# Substitutions in a minibinder against a DUF2383 domain protein

The target is a DUF2383 domain-containing protein from Flavobacteriaceae.

Target sequence: MRNTEQINKQLNRLLSVNFKAEKAFLDVIDNVESTVIKNFLRVSGYERKQFIKALDLAIRQKGGTPTYPDSIVPTPNKKSSKLRHIIAKNNKLKILTEIGKMQVTDIEKYQKVLNNVEFPEQLESALKKQKDTIVNSLYGIEVHKDLFARRLAIS

Starting binder: MSERNKDLLEKAKKLKKFAKKSGGASAVFFLLSEAKDLGDDLDDEVREVLQEVVRYSGIPEFFGLDDLDDIIDFLFN

Here is the predicted structure of the unmutated complex.
């Protein structure tokens, strides 16, 4: 059995990962012209919110305090400015590629956490399911990029 | 069946397997976009598989809609 404090520390890392992802997706929605991409961002943000709620509950159930990075105020010059800049150019393929890169980064962070700490079986399964949901989202992005590329090639 | 329908069917069947295990509304989202673009040309077999994918994805619970055409109209219209 791993130390409860160590478990809660890792859960808080994943909470932060998802909070930043949700915020990045939702902060740029109004700048996106494509209804398809706009709704994808909305759905993706909702999924991250559900992960945050589950992580928050798990931390509280283990006697910890959920830690949100609200004191770290993102600025347009940092994390979301790259995505916002790409969106301003209205290039759907580049937007999807940048979102995909964000998903890959988060999958790697989940895997690192899962490798570093032995979680109780039920909690470990829930974390693996969250990671797999992000993996599946990346697959959906890659499918869409492939379909889009095929239409351009046919023209 | 057209080449677009065959390709969509293959991807939908693969994603159906994942949706049963993990769920994931965002994962199925772009398959629904392709289905919308096909419109009346969407093959009945593909429609049936997509309806199953939607059922396991969590989309009906998330949007309060359970019919494939209603979901597509809501998301993309």
């Amino acid at each position: 059995m791993r130390n409860t404090e160590q478990i809660n520390k890792q859960l808080n890392r994943l909470l932060s990962v998802n909070f930043k992802a949700e915020k990045a997706f939702l902060d740029v929605i109004d700048n996106v012209e494509s209804t398809v991409i706009k709704n994808f961002l909305r759905v993706s943000g909702y999924e991250r919110k559900q992960f945050i709620k589950a992580l928050d509950l798990a931390i509280r159930q283990k006697g910890g305090t959920p830690t949100y990075p609200d004191s770290i105020v993102p600025t347009p010059n940092k994390k979301s400015s790259k995505l916002r800049h790409i969106i301003a150019k209205n290039n759907k393929l580049k937007i999807l590629t940048e979102i995909g890169k964000m998903q890959v980064t988060d999958i790697e962070k989940y895997q690192k956490v899962l490798n570093n700490v032995e979680f109780p079986e039920q909690l470990e399964s829930a974390l693996k399911k969250q990671k797999d949901t992000i993996v599946n989202s990346l697959y959906g992005i890659e499918v869409h990029k492939d379909l889009f590329a095929r239409r351009l090639a046919i023209s | 069946m057209s080449e677009r329908n065959k390709d969509l069917l293959e991807k939908a069947k693969k994603l159906k397997k994942f949706a049963k295990k993990s769920g994931g509304a965002s994962a199925v989202f772009f398959l629904l976009s392709e289905a919308k673009d096909l419109g009346d040309d969407l093959d009945d077999e593909v429609r049936e598989v997509l309806q199953e994918v939607v059922r396991y994805s969590g989309i009906p619970e998330f949007f309060g809609l359970d019919d494939l055409d209603d979901i597509i109209d809501f998301l993309f219209n």

All structures and binding outcomes here are computed predictions, not measurements.

## Step 1: A27Y and D37M

Given A27Y and D37M, the binder is expected to bind worse than the start, which remains the incumbent, the best design so far. In binder helix 2, Ala27 rests against target Asn136 and Asp37 pairs with target Arg151. Tyrosine may crowd the interface and methionine cannot form a salt bridge, but the variant has no reliable bound structure to distinguish these explanations.

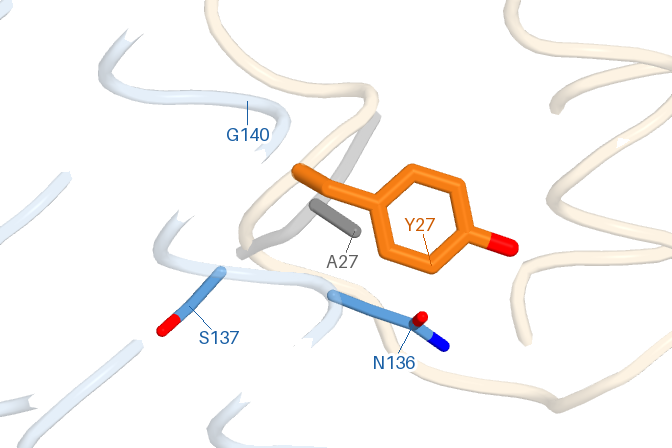
A27Y, with the old side chain gray, the new one orange, and target Asn136, Ser137 and Gly140 blue. Only one of the repeated predictions is pictured each time, with dashes for its possible hydrogen bonds; some don't hold up in repeat predictions, and the text doesn't count them.

## Step 2: L31V

L31V has essentially no effect on predicted binding and is not kept. Either side chain on helix 2 only grazes target Val143, so shortening it probably costs little.

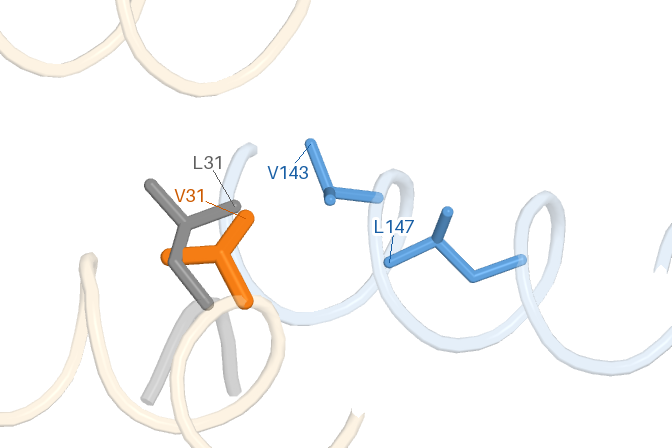
L31V beside target Val143 and Leu147.

## Step 3: S26A and E34V

For the S26A and E34V variant, predicted binding strength shrinks, and the incumbent stays. Binder Ser26 hydrogen-bonds to target Glu47 and Ser137, while binder Glu34 contacts target Leu147 and pairs with Arg151. The variant cannot be placed confidently; losing the hydroxyl, the charge or both could be responsible.

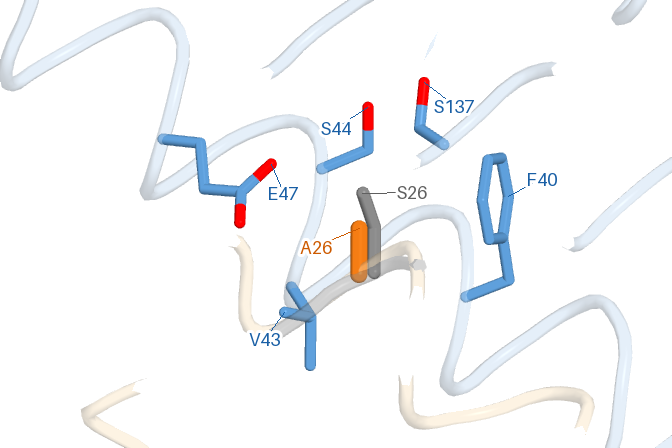
S26A near target Phe40, Glu47 and Ser137.

## Step 4: K14A

Against the incumbent, K14A likely ties on modelled binding and is set aside. Lysine on helix 1 lies against target Tyr139, which alanine scarcely reaches. Binder Glu34 also loses its contact with target Leu147, and binder Asp37 its salt bridge to target Arg151, suggesting that these interactions are dispensable.

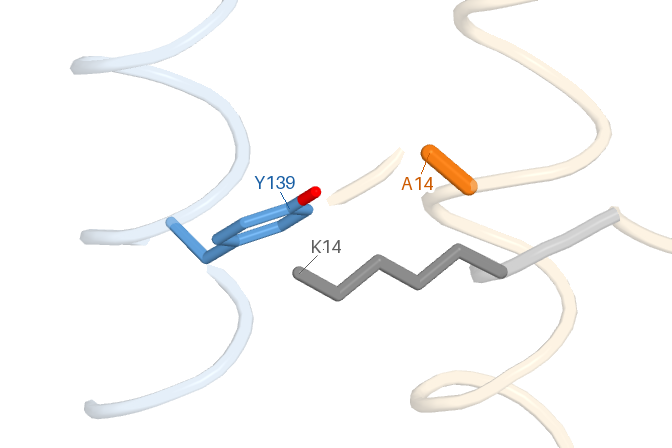
K14A beside target Tyr139.

## Step 5: L15M and F18R

The L15M and F18R variant is predicted to bind more strongly and becomes the incumbent. On helix 1, methionine keeps leucine's contact with target Tyr139. Arginine touches target Asn136 as phenylalanine does, but also hydrogen-bonds to it and reaches Tyr139. A long hydrogen-bond donor plausibly suits this partly polar patch, although neither substitution is tested alone.

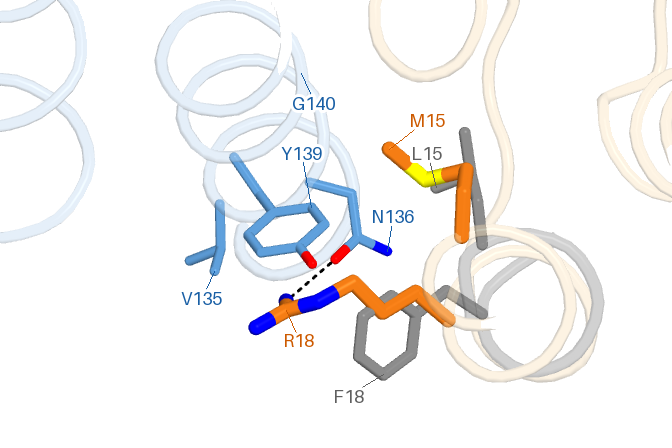
L15M and F18R with target Asn136 and Tyr139.

## Step 6: F30Q and E34L

The model's verdict on F30Q with E34L is greatly impaired binding, so both are dropped. Binder Phe30 nestles among target Val36, Phe40, Leu96, Ile141 and His144, a largely hydrophobic pocket that polar glutamine probably fills poorly. Leucine also removes the charge that pairs with target Arg151. No dependable complex emerges.

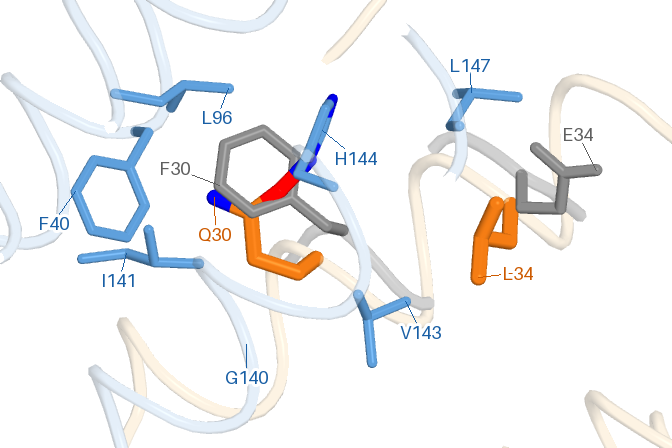
F30Q and E34L among target Phe40, Leu96, Ile141, His144 and Leu147.

## Step 7: E10R and R18E

If the binder receives E10R and R18E, it is predicted to bind worse, and neither is retained. Binder position 10 makes no persistent target contact in either form. Glu18 only brushes target Asn136, lacking arginine's hydrogen bond and its contact with target Tyr139. That loss is the likelier cause, even though binder Ser22 gains a hydrogen bond to Asn136.

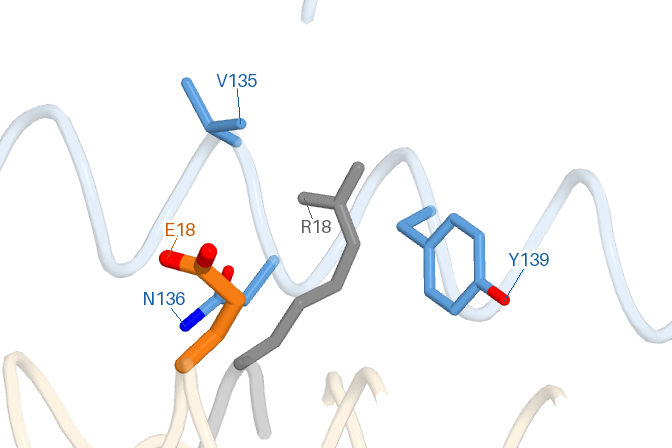
R18E near target Val135, Asn136 and Tyr139.

## Step 8: L8K and S26F

L8K with S26F sharply weakens predicted binding, leaving no trustworthy bound structure, and is discarded. Binder Leu8, on helix 1, only skims target Leu147. Phenylalanine at binder position 26 cannot reproduce serine's side-chain hydrogen bonds and may be too large for the space beside target Phe40, though the added lysine could also contribute.

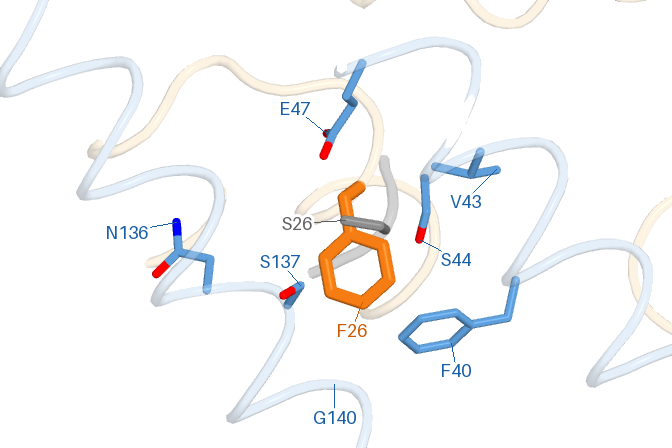
S26F among target Phe40, Ser44, Glu47 and Ser137.

## Step 9: A27R and F29I

With A27R and F29I, computed binding strength falls, so the incumbent stands. On helix 2, Arg27 still meets target Asn136, and Ile29 retains target Asn39, Phe40 and Val43 while losing Val36. Contacts gained elsewhere, including binder Phe30 with target Gly140, apparently do not compensate. This step alone cannot separate arginine's bulk and charge from isoleucine's shorter reach.

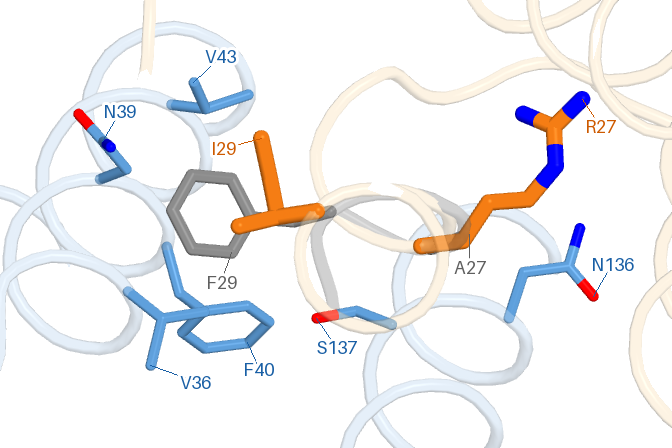
A27R and F29I with target Val36, Asn39, Phe40, Val43 and Asn136.

## Step 10: S22E

S22E is predicted to draw level with the incumbent and is not adopted. At the end of helix 1, glutamate preserves the contact with target Asp132 and the backbone hydrogen bond to target Asn136, and also reaches target Lys129. Attraction to the lysine may be offset by repulsion from the aspartate.

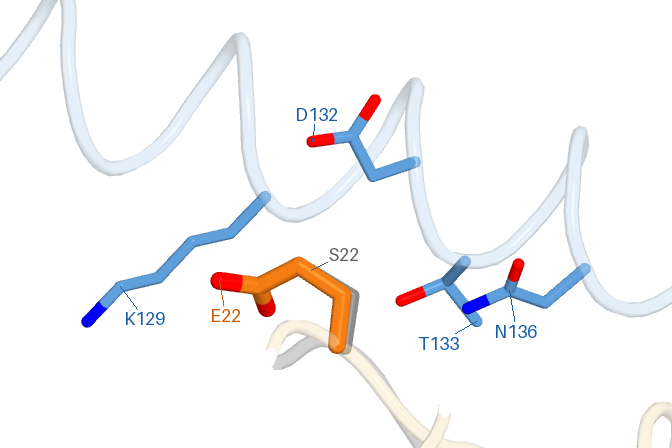
S22E near target Lys129, Asp132 and Asn136.

## Step 11: E3K

The E3K variant probably binds more strongly, according to the model, and is carried forward. Both side chains, early in helix 1, touch target Ile154. Lysine brings a like charge near target Arg150, and binder Glu34 loses its contact with target Leu147, so the contacts do not explain the gain.

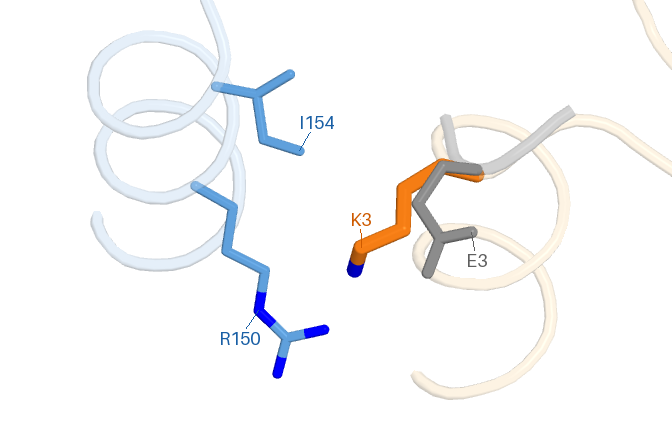
E3K beside target Arg150 and Ile154.

## Step 12: K11N and F29K

For K11N with F29K, the model reports severely impaired binding, and the pair is rejected. Binder Lys11 lies along target Val143 and Leu147 and forms a salt bridge with Asp146, which neutral asparagine cannot do. Lysine replacing binder Phe29 would bring charge onto a mostly hydrophobic patch. Either could hurt, but the variant's placement is too uncertain to tell.

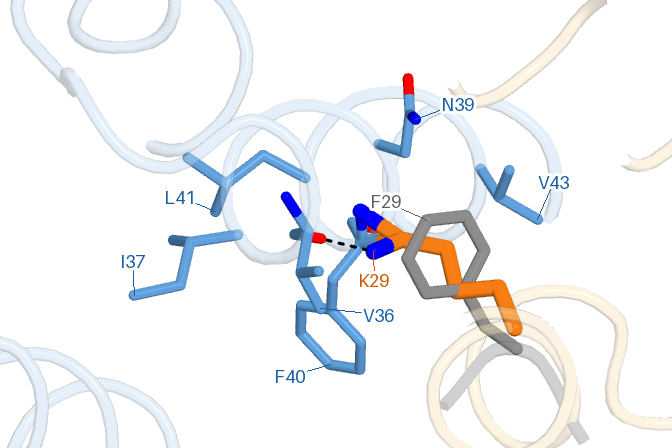
F29K among target Val36, Asn39, Phe40 and Val43.

## Step 13: R4Y

Given R4Y, the binder is expected to bind worse, so Arg4 stays on helix 1. Tyrosine still touches target Arg151 and replaces a like-charge encounter with a hydrogen bond. Binder Glu34 and Asp37 gain contacts too, while binder Glu10 loses a salt bridge that it makes to target Arg150 in this incumbent. These mostly favorable-looking changes do not readily explain the result.

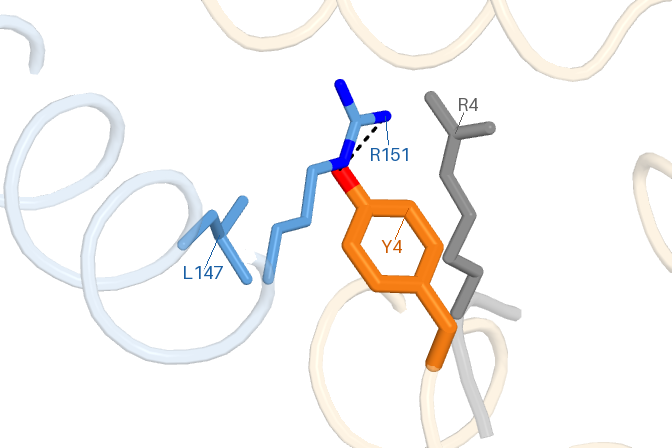
R4Y beside target Leu147 and Arg151.

## Step 14: A25L

A25L leaves predicted binding about the same and is not kept. At the start of helix 2, leucine adds contact with target Val43 to no evident benefit. The hydrogen bond to target Glu47 persists, as it comes from the binder's backbone.

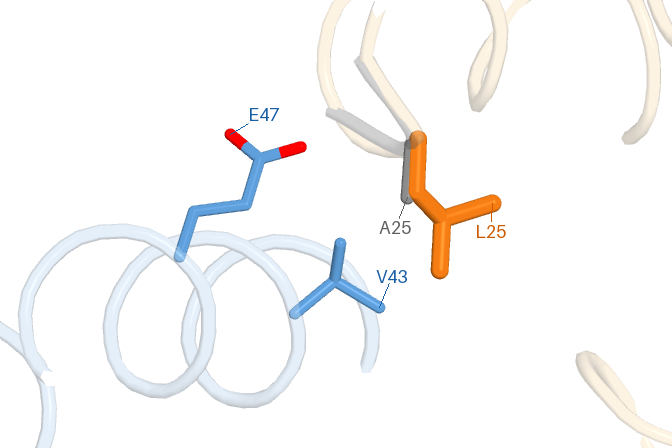
A25L near target Val43 and Glu47.

## Step 15: G24A

For the G24A variant, modelled binding strength drops steeply, and glycine is retained. This residue sits in the loop between binder helices 1 and 2. Its glancing contacts merely shift from target Glu47 and Thr133 to Glu47 and Asn136, while binder Ser26 gains target Ser44. Such small changes explain little; perhaps the turn needs backbone angles that only glycine adopts easily.

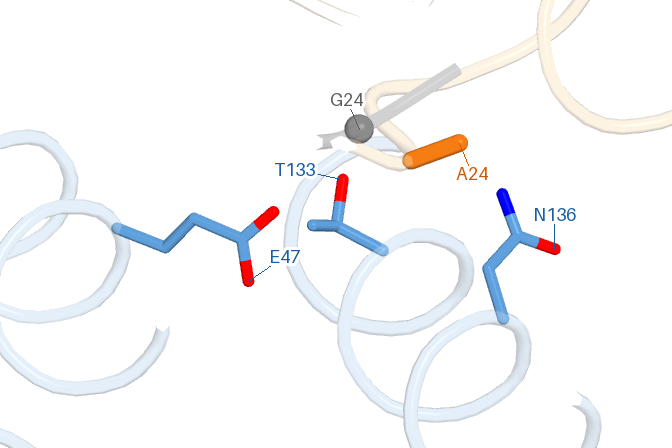
G24A near target Glu47, Thr133 and Asn136.

## Step 16: K11R and A27H

Against the incumbent, K11R with A27H loses heavily on predicted binding, yields no credible complex and is dropped. Arginine could in principle preserve lysine's salt bridge to target Asp146, so suspicion falls on histidine crowding target Asn136. Every enlargement of binder Ala27 so far accompanies a loss, though always alongside another substitution.

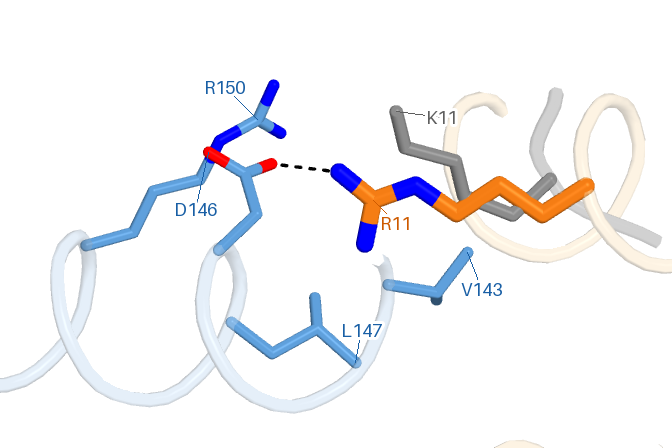
K11R among target Val143, Asp146, Leu147 and Arg150.

## Step 17: F29I and F62I

The F29I and F62I variant is predicted to bind more strongly and takes over as incumbent. Binder Ile29 again gives up target Val36, while Ile62, on helix 4, keeps target Tyr46 but loses Gln50. Meanwhile, binder Gly23 gains a backbone hydrogen bond to target Asn136, and binder Ser26 meets target Val43 and Ser44. Smaller side chains may let the binder settle closer. Since F29I also appears in step 9, A27R now looks the likelier problem there.

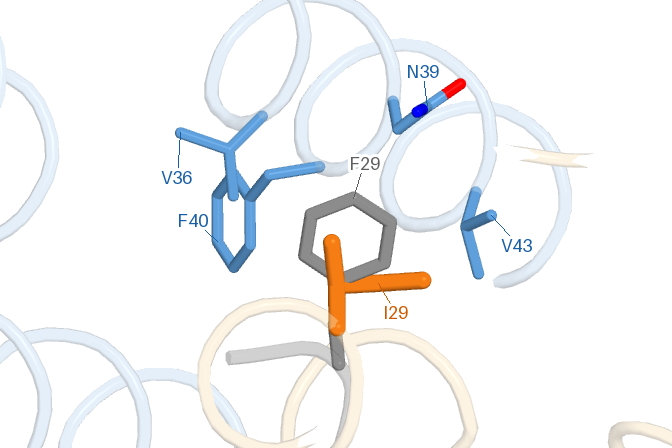
F29I beside target Val36, Asn39, Phe40 and Val43.

## Step 18: A25T and S26A

Modelling A25T with S26A gives impaired binding, and the incumbent holds. Both backbone hydrogen bonds to target Glu47 survive, and binder Thr25 gains contact with target Val43 as binder Phe63 loses it. Alanine preserves serine's packing but not its side-chain hydrogen bonds to target Glu47 and Ser137. As in step 3, the missing hydroxyl is a plausible cause.

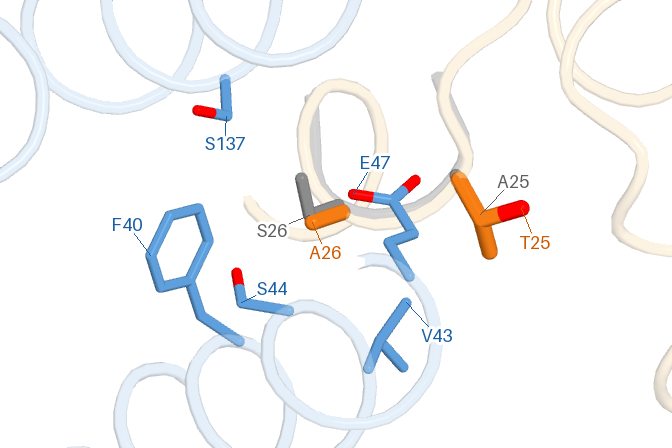
A25T and S26A with target Val43, Glu47 and Ser137.

## What this target wants from a binder

The best design comes from step 17. It carries E3K, L15M, F18R, F29I and F62I, and is predicted to bind far better than the start.

Final binder: MSKRNKDLLEKAKKMKKRAKKSGGASAVIFLLSEAKDLGDDLDDEVREVLQEVVRYSGIPEIFGLDDLDDIIDFLFN

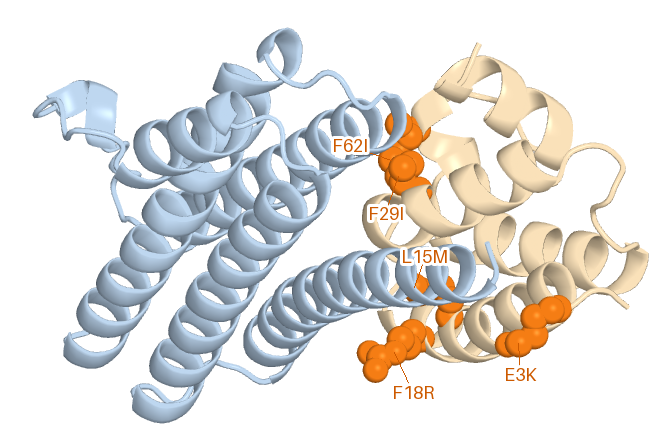
The final complex, with the target pale blue, the binder pale orange and side chains that differ from the start as orange spheres.

At the center of the interface, the predictions favor a compact binder turn followed by hydrophobic anchors: glycine at 24, a small hydrogen-bonding serine at 26 facing target Glu47 and Ser137, alanine at 27, and nonpolar residues at 29 and 30 around target Phe40. The best combination has Phe30 with isoleucines at 29 and 62. Of these preferences, only Gly24 rests on an isolated substitution.

Along binder helix 1, they favor Met15 with Arg18 against target Tyr139 and Asn136, and retain Lys11 beside target Asp146. Binder Lys3 and Arg4 are preferred despite nearby positive target residues, for unclear reasons. Binder positions 14, 22, 25 and 31 tolerate the single substitutions tried.

The predictions argue against enlarging binder positions 24, 26 or 27, removing the Ser26 hydroxyl, placing polar or charged groups at 29 or 30, and making 18 acidic. Hydrophobic replacements for binder Glu34 or Asp37 appear only in losing pairs, so keeping those acids is the cautious choice.